# Shaping a minibinder against a DUF433 domain-containing protein

The starting design is a 75-residue minibinder that lays one strand and one helix against its target, a DUF433 domain-containing protein. All the structures and binding effects described here come from computation, and none has been measured.

Target sequence: MKAEKLLERITLDPNVMAGKPVIRGTRLTVQYILGLLAHGASVEEILEEYKGLTREDIRACLLFATESLEDTTFMPLTAEAC

Starting binder: SKWKTATLKKIFEDENGNKMTGTVTVSYNPKGLWVKSDLSIDEGISIKDLAKFLLNFIKLRDLLIAIIIEEAKNQ

A model of the two together, with the target as the first chain:
């Protein structure tokens, strides 16, 4: 329930960053935010640089990436399977 | 119609014994791929380590999928 509300902060729109997941209302991709964290930026440093963001936006990026990896999908390789 | 399977597993453990485990299993034949991913993340994992693990594991998963797609093409 809380997780569902948090994921609403991430947008998948083909017209924004070629459909890459972004924080809603921005062009900041989930990958970009994770990259900042991976290179040692603190949440506080990110929020200072991007003053329109909230802690919930950062948490949404982490949750989205985590949820994307906890899944089972089928990828057809023939037109008949599509 | 015979399925083949490939599995990739990555484990990270910090200095306090907190772990992250990622597993991706791809079951495939010439008609398609089933991709199953799982993550386990201990609560004590830092945000830096989590972000690094997520980015690296996603890259490895995507590489595995690309290799398997290429293998299926070259049957």
């Amino acid at each position: 329930m809380k997780a569902e509300k948090l994921l609403e902060r991430i947008t998948l729109d083909p017209n924004v960053m070629a459909g890459k997941p972004v924080i809603r209302g921005t062009r900041l991709t989930v990958q970009y935010i994770l990259g900042l964290l991976a290179h040692g930026a603190s949440v506080e440093e990110i929020l200072e640089e991007y003053k329109g963001l909230t802690r919930e936006d950062i948490r949404a990026c982490l949750l989205f990436a985590t949820e994307s990896l906890e899944d089972t999908t089928f990828m057809p390789l023939t037109a008949e399977a599509c | 119609s015979k399925w083949k399977t490939a599995t990739l597993k990555k484990i990270f453990e910090d200095e306090n014994g907190n772990k992250m485990t990622g597993t991706v299993t791809v079951s495939y034949n010439p008609k398609g791929l089933w991709v199953k991913s799982d993550l386990s993340i201990d609560e004590g994992i830092s945000i830096k380590d989590l972000a690094k693990f997520l980015l690296n594991f996603i890259k490895l998963r995507d590489l595995l999928i690309a290799i398997i797609i290429e293998e299926a093409k070259n049957q």

The binder's third strand pairs with a target strand, with backbone hydrogen bonds running from binder K31, L33, V35, S37 and D38 to target L77, M75, T73, D71 and L69, respectively. The binder's helix covers a largely nonpolar surface that includes target L34, L37, A38, L62, A65 and L69.

## The paired strand and its helical neighbours

What happens if the binder takes G to L at position 32, L to I at position 33 and I to F at position 69? Computed binding goes down sharply. Originally, binder G32 just grazes target F74 through L77, while binder L33 and I69 both rest on L77. The mutant cannot be placed reliably, so crowding here is only a guess, and no single mutation can be blamed.

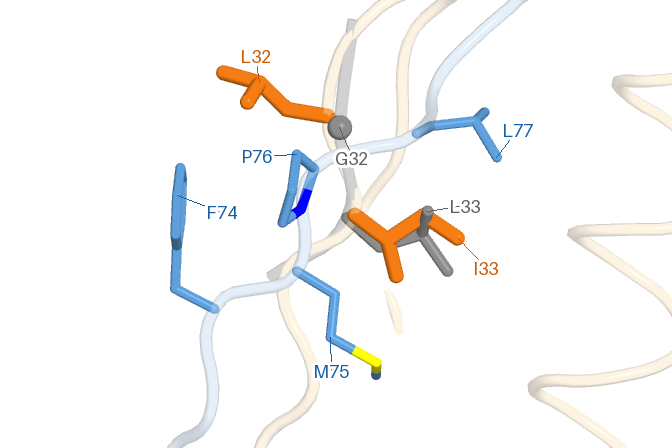
The mutations at binder positions 32 and 33 beside target F74 through L77, with old side chains gray, new ones orange and target residues blue. Only one of the repeated predictions is pictured each time, with dashes for its possible hydrogen bonds; the text counts only contacts that most of the models share.

How about K to R at position 36? This mutant is predicted to bind worse than the start. Binder K36 only brushes target D71 and T72, and arginine keeps its charge. With no dependable structure for the mutant, the contacts leave the loss unexplained.

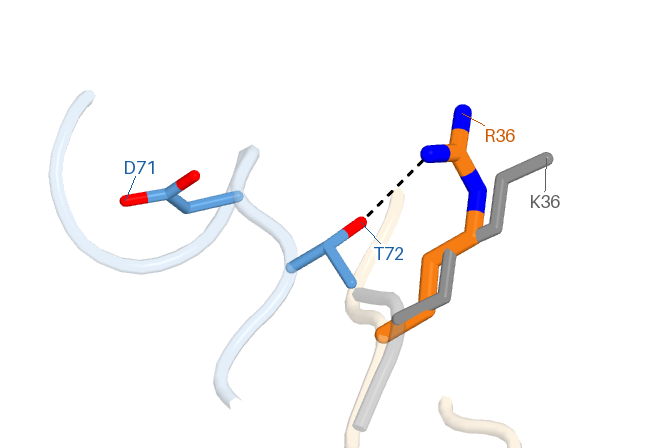
K to R at binder position 36, near target D71 and T72.

Suppose we combine L to H at position 33, L to A at position 39 and I to V at position 58? By the model, binding becomes far less likely. In the start, binder L33 lies against target M75 and L77, L39 against T66, L69 and E70, and I58 against L69. The new arrangement is uncertain, but each mutation gives up nonpolar surface, which plausibly loosens the fit.

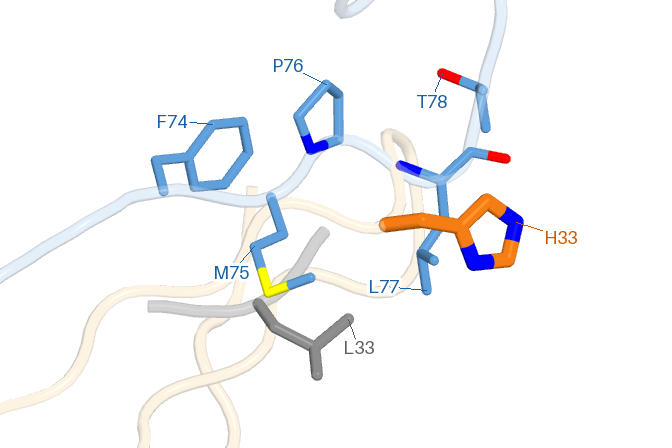
L to H at binder position 33, laid onto the earlier pose beside target F74 through T78.

What does D to Y at position 38 do? Computed binding goes down. Binder D38 holds target L69 through its backbone, and the mutant has no trustworthy placement. Tyrosine could make the same bond in principle, so its bulky ring may simply suit this strand end poorly.

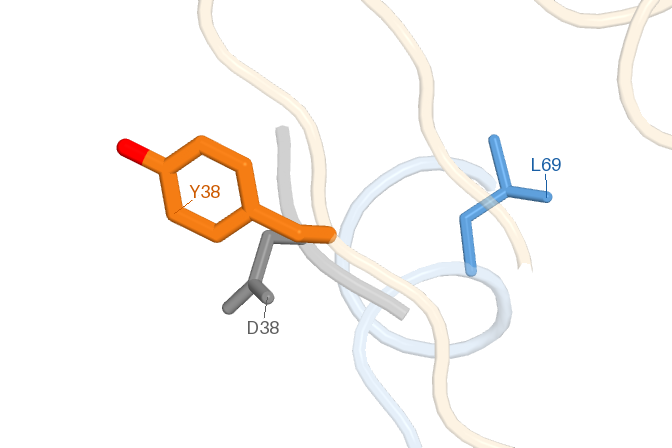
D to Y at binder position 38, next to target L69.

And L to E at position 33, with V to Q at position 35 and K to E at position 52? The mutant is predicted to bind far worse. Binder L33 and V35 originally pair with target M75 and T73, and binder K52 leans on target A38. The new contacts are unresolved, though putting a charge beside the greasy target M75 and L77 could be part of the cost.

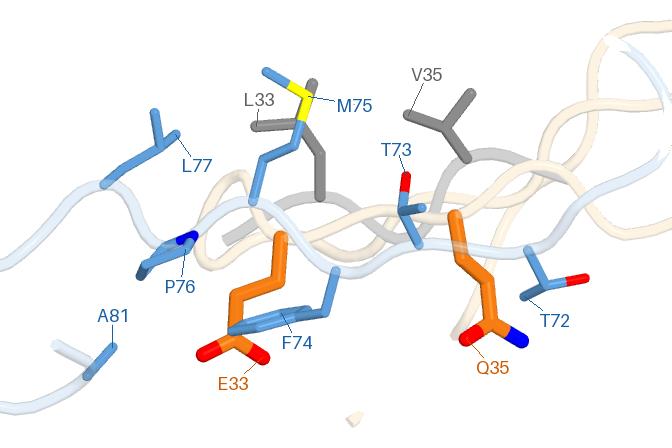
L to E at binder position 33 and V to Q at 35, laid onto the earlier pose along target T72 through L77.

What follows from W to L at position 34? Computed binding goes up greatly, and this mutant replaces the start as the current lead. The tryptophan lay across target T72, T73 and F74, whereas leucine touches T72 and F74. No added contact at this position accounts for the gain; perhaps a compact nonpolar side chain lets the strands settle together more easily.

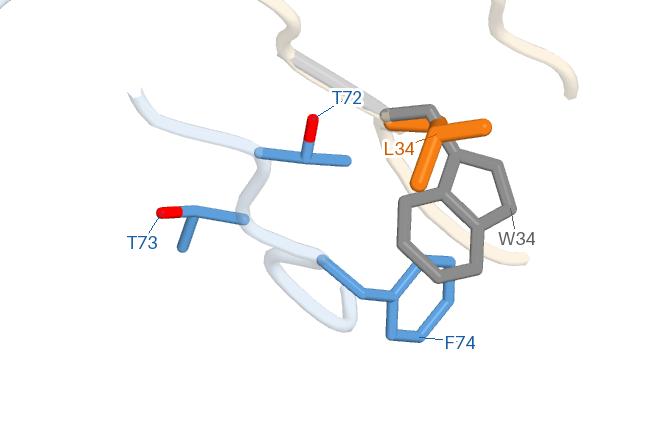
W to L at binder position 34, facing target T72, T73 and F74.

How does this lead respond to V to S at position 35, S to R at position 37 and K to W at position 52? It becomes much less likely to bind, by the model. Binder V35 and S37 bond to the backbone of target T73 and D71, while K52 now scarcely reaches target A38. No clear complex emerges for the mutant. Losing a strand-favoring valine and adding bulk near target L69 might both contribute.

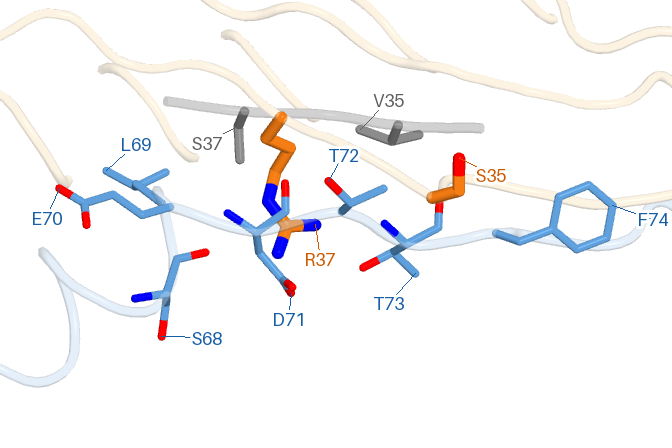
V to S at binder position 35 and S to R at 37, laid onto the earlier pose along target S68 through F74.

## The helix

What would you expect from D to E at position 62? The mutant is predicted to bind far worse than the current lead. Neither side chain keeps a steady contact with the target, so the contacts offer no explanation.

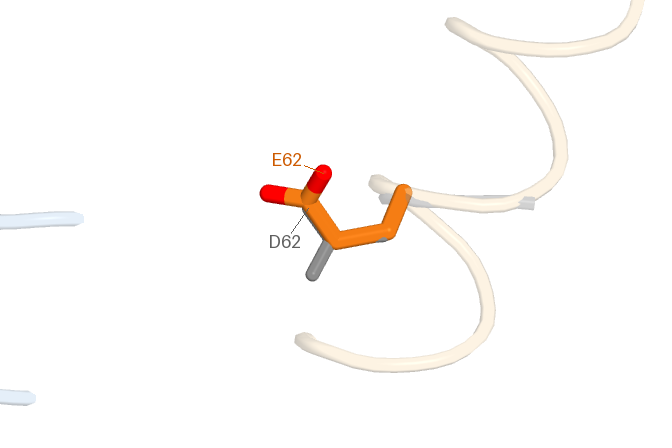
D to E at binder position 62, with no target residue close enough to draw.

Where do L to V at position 55, I to L at position 69 and Q to N at position 75 take us? Computed binding falls steeply. In the lead, binder L55 meets target Q31 and L34, binder I69 meets target L77, and Q75 has no lasting partner. The mutant's placement is uncertain. Valine is shorter than leucine and less suited to a helix, a possible cause that this combination cannot isolate.

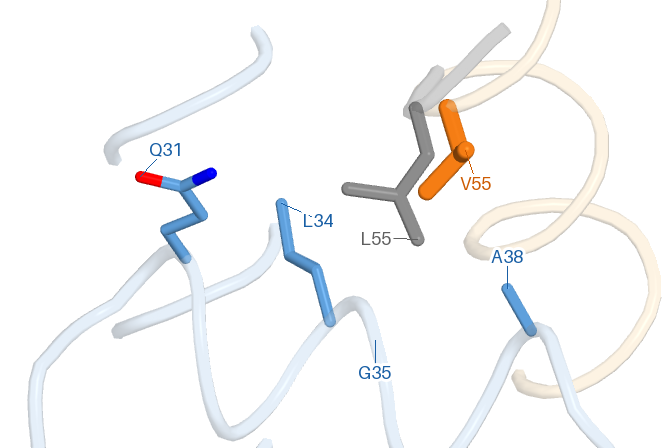
L to V at binder position 55, near target Q31, L34, G35 and A38.

## The strand opposite target T72 to L77

What does L to I at position 33 do alone? Predicted binding gets worse. Both residues bond to the backbone of target M75 and touch L77. Since the partners are unchanged, the difference may lie in shape, as isoleucine branches closer to the backbone.

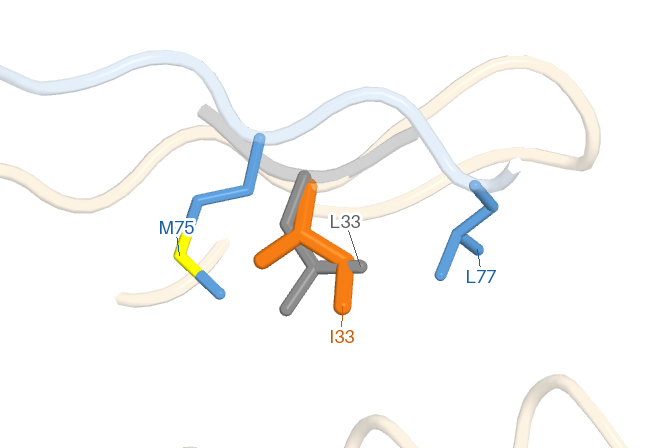
L to I at binder position 33, beside target M75 and L77.

And G to A at position 32? The model makes this mutant far less likely to bind. Glycine skims target F74 through L77, and the alanine version finds no reliable position on the target, which leaves the cause unclear.

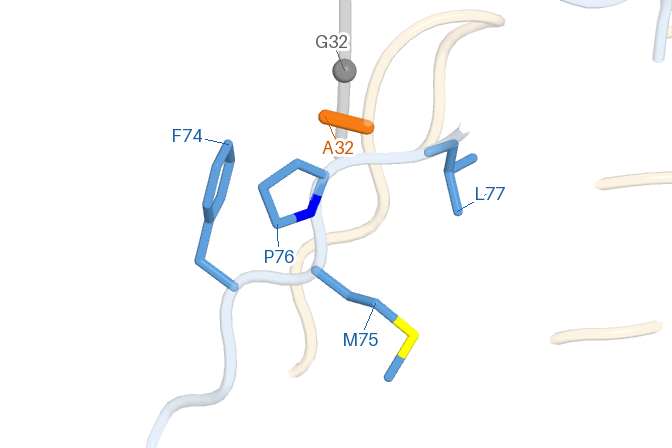
G to A at binder position 32, opposite target F74 through L77.

How does L to M at position 34 compare? Computed binding drops a long way. Methionine touches target T72 and F74 just as leucine does. With tryptophan also behind leucine, the site seems to favor a particular shape as well as nonpolar character.

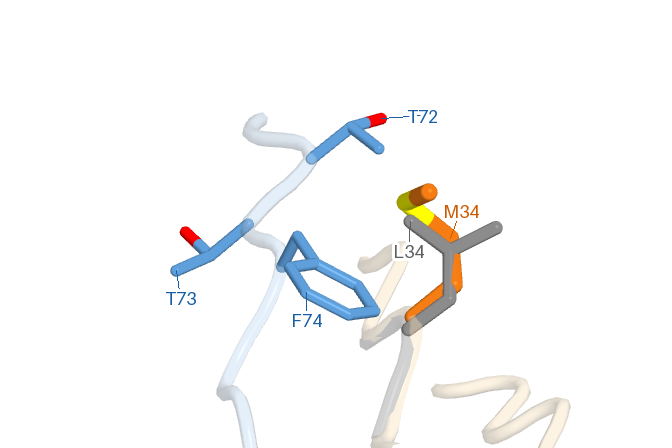
L to M at binder position 34, facing target T72, T73 and F74.

## The strand ends and the surrounding fold

What comes of K to D at position 31, F to M at position 57 and I to M at position 58? This mutant is predicted to bind better and becomes the current lead. Binder D31 keeps the backbone bond to target L77, and both methionines rest on target L69, as their predecessors did. Elsewhere, binder S37 switches its backbone bond from target D71 to L69, binder D38 loses its bond to L69, and binder I47 gains target L62. Flexible methionines may allow a closer fit, but the credit belongs to all three mutations together.

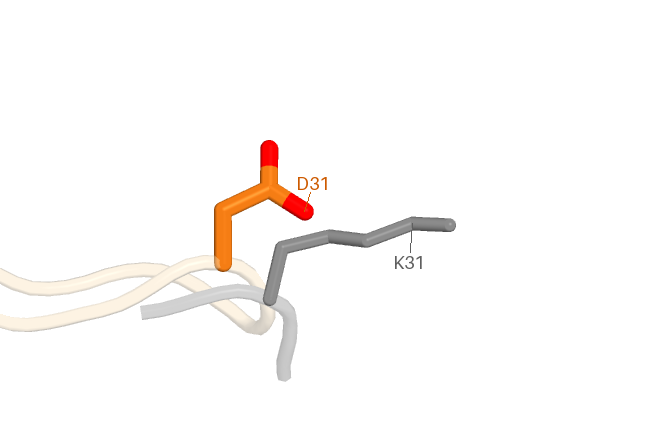
K to D at binder position 31, with no target residue drawn.

Now what about P to K at position 30, G to A at position 32 and D to G at position 38? Computed binding goes up, and all three pass into the current lead. Binder K30, like the proline, hardly reaches target L77, but A32 now sits against target F74. Binder G38 restores the backbone bond to target L69, S37 returns from target L69 to D71, and R61 gains a bond to the backbone of target S68. The same alanine was very costly in the earlier lead, so its effect appears to depend on the surrounding sequence.

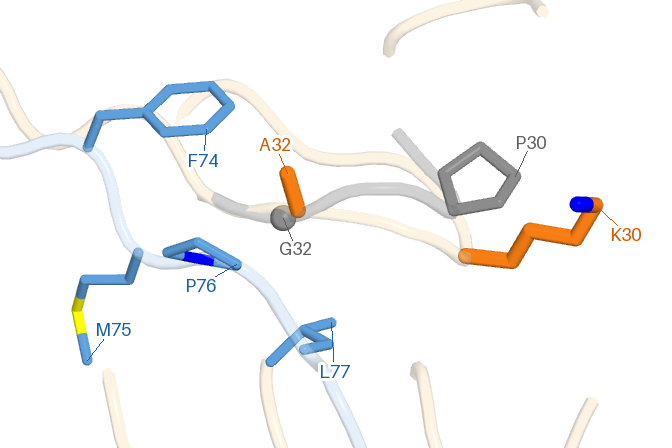
P to K at binder position 30 and G to A at 32, near target F74 through L77.

What is the effect of K to R at position 4? Predicted binding stays about the same, and the lead keeps its lysine. The position is on the binder's first strand, where neither residue steadily touches the target.

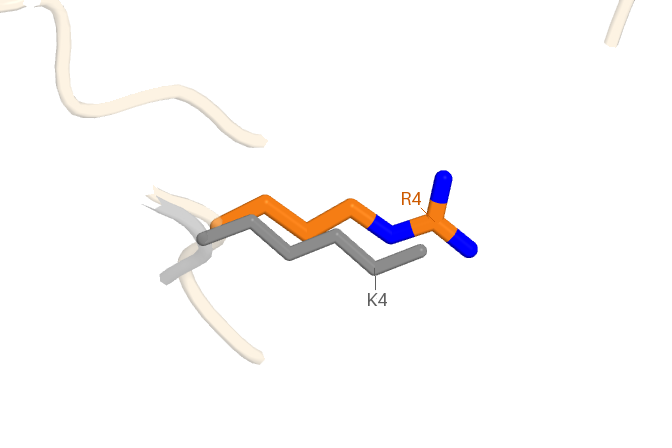
K to R at binder position 4, with no target residue close enough to draw.

Suppose we try A to F at position 32, L to I at position 33 and S to Q at position 37? The mutant is less likely to bind, by the model. Binder F32 adds target P76, I33 adds packing with M75, and Q37 reaches E70 and the backbone of S68. Yet binder L34, R61 and I65 lose their packing with target T72, L69 and M75, respectively. The local gains may come at the expense of the wider fit.

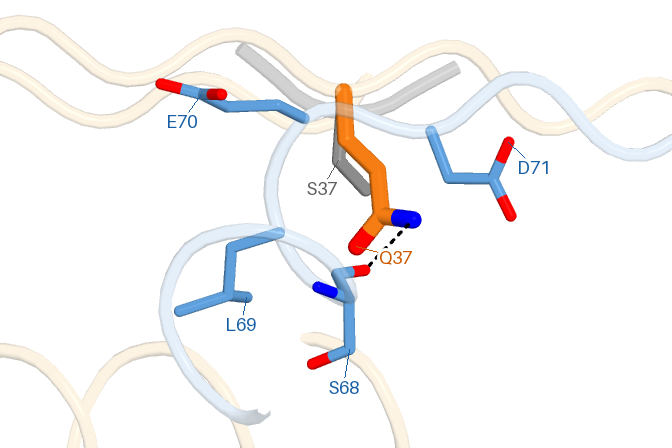
S to Q at binder position 37, beside target S68 through D71.

What if we make A to G at position 32? Computed binding goes down. Alanine's packing against target F74 gives way to a glancing touch. Binder I47 and M58 lose target L62 and A65, although binder L54 gains L62 and S37 gains a bond to the backbone of target L69. This single mutation suggests that the methyl group helps in the current lead.

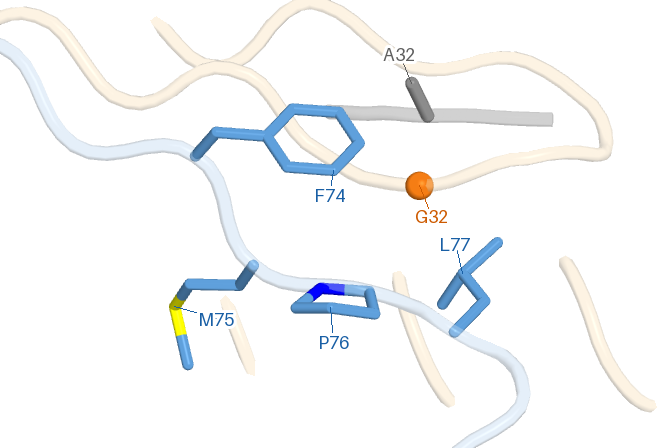
A to G at binder position 32, opposite target F74 through L77.

## The whole interface

The best design carries K30, D31, A32, L34, G38, M57 and M58. It has a confidently modelled interface and is predicted to bind far better than the start.

Final binder: SKWKTATLKKIFEDENGNKMTGTVTVSYNKDALLVKSGLSIDEGISIKDLAKFLLNMMKLRDLLIAIIIEEAKNQ

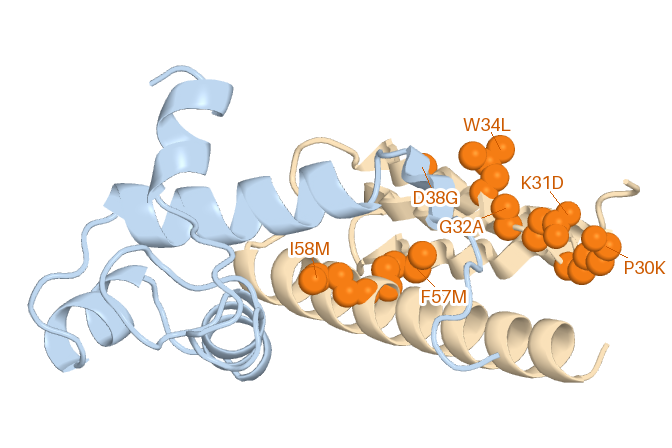
The final complex, with the target pale blue, the binder pale orange and side chains that differ from the start as orange spheres.

So what does this target want? The predictions favor backbone pairing through binder positions 31, 33, 35, 37 and 38. Leucine is preferred at 33, against target L77, and at 34, against target T72 and F74, where it gives the clearest single gain. Small residues suit the strand ends, with serine at 37, glycine at 38 and alanine at 32, though that alanine helps only in the later sequence.

On the helix, the predictions favor a nonpolar face. Binder I47, L50, A51, L54 and L55 cover the target's helices, while M57, M58 and R61 gather around target L69. They disfavor tyrosine at 38 and the combinations that shrink the nonpolar contacts or make them polar. Even conservative swaps call for care, since isoleucine at 33, methionine at 34, arginine at 36 and glutamate at 62 each lower computed binding.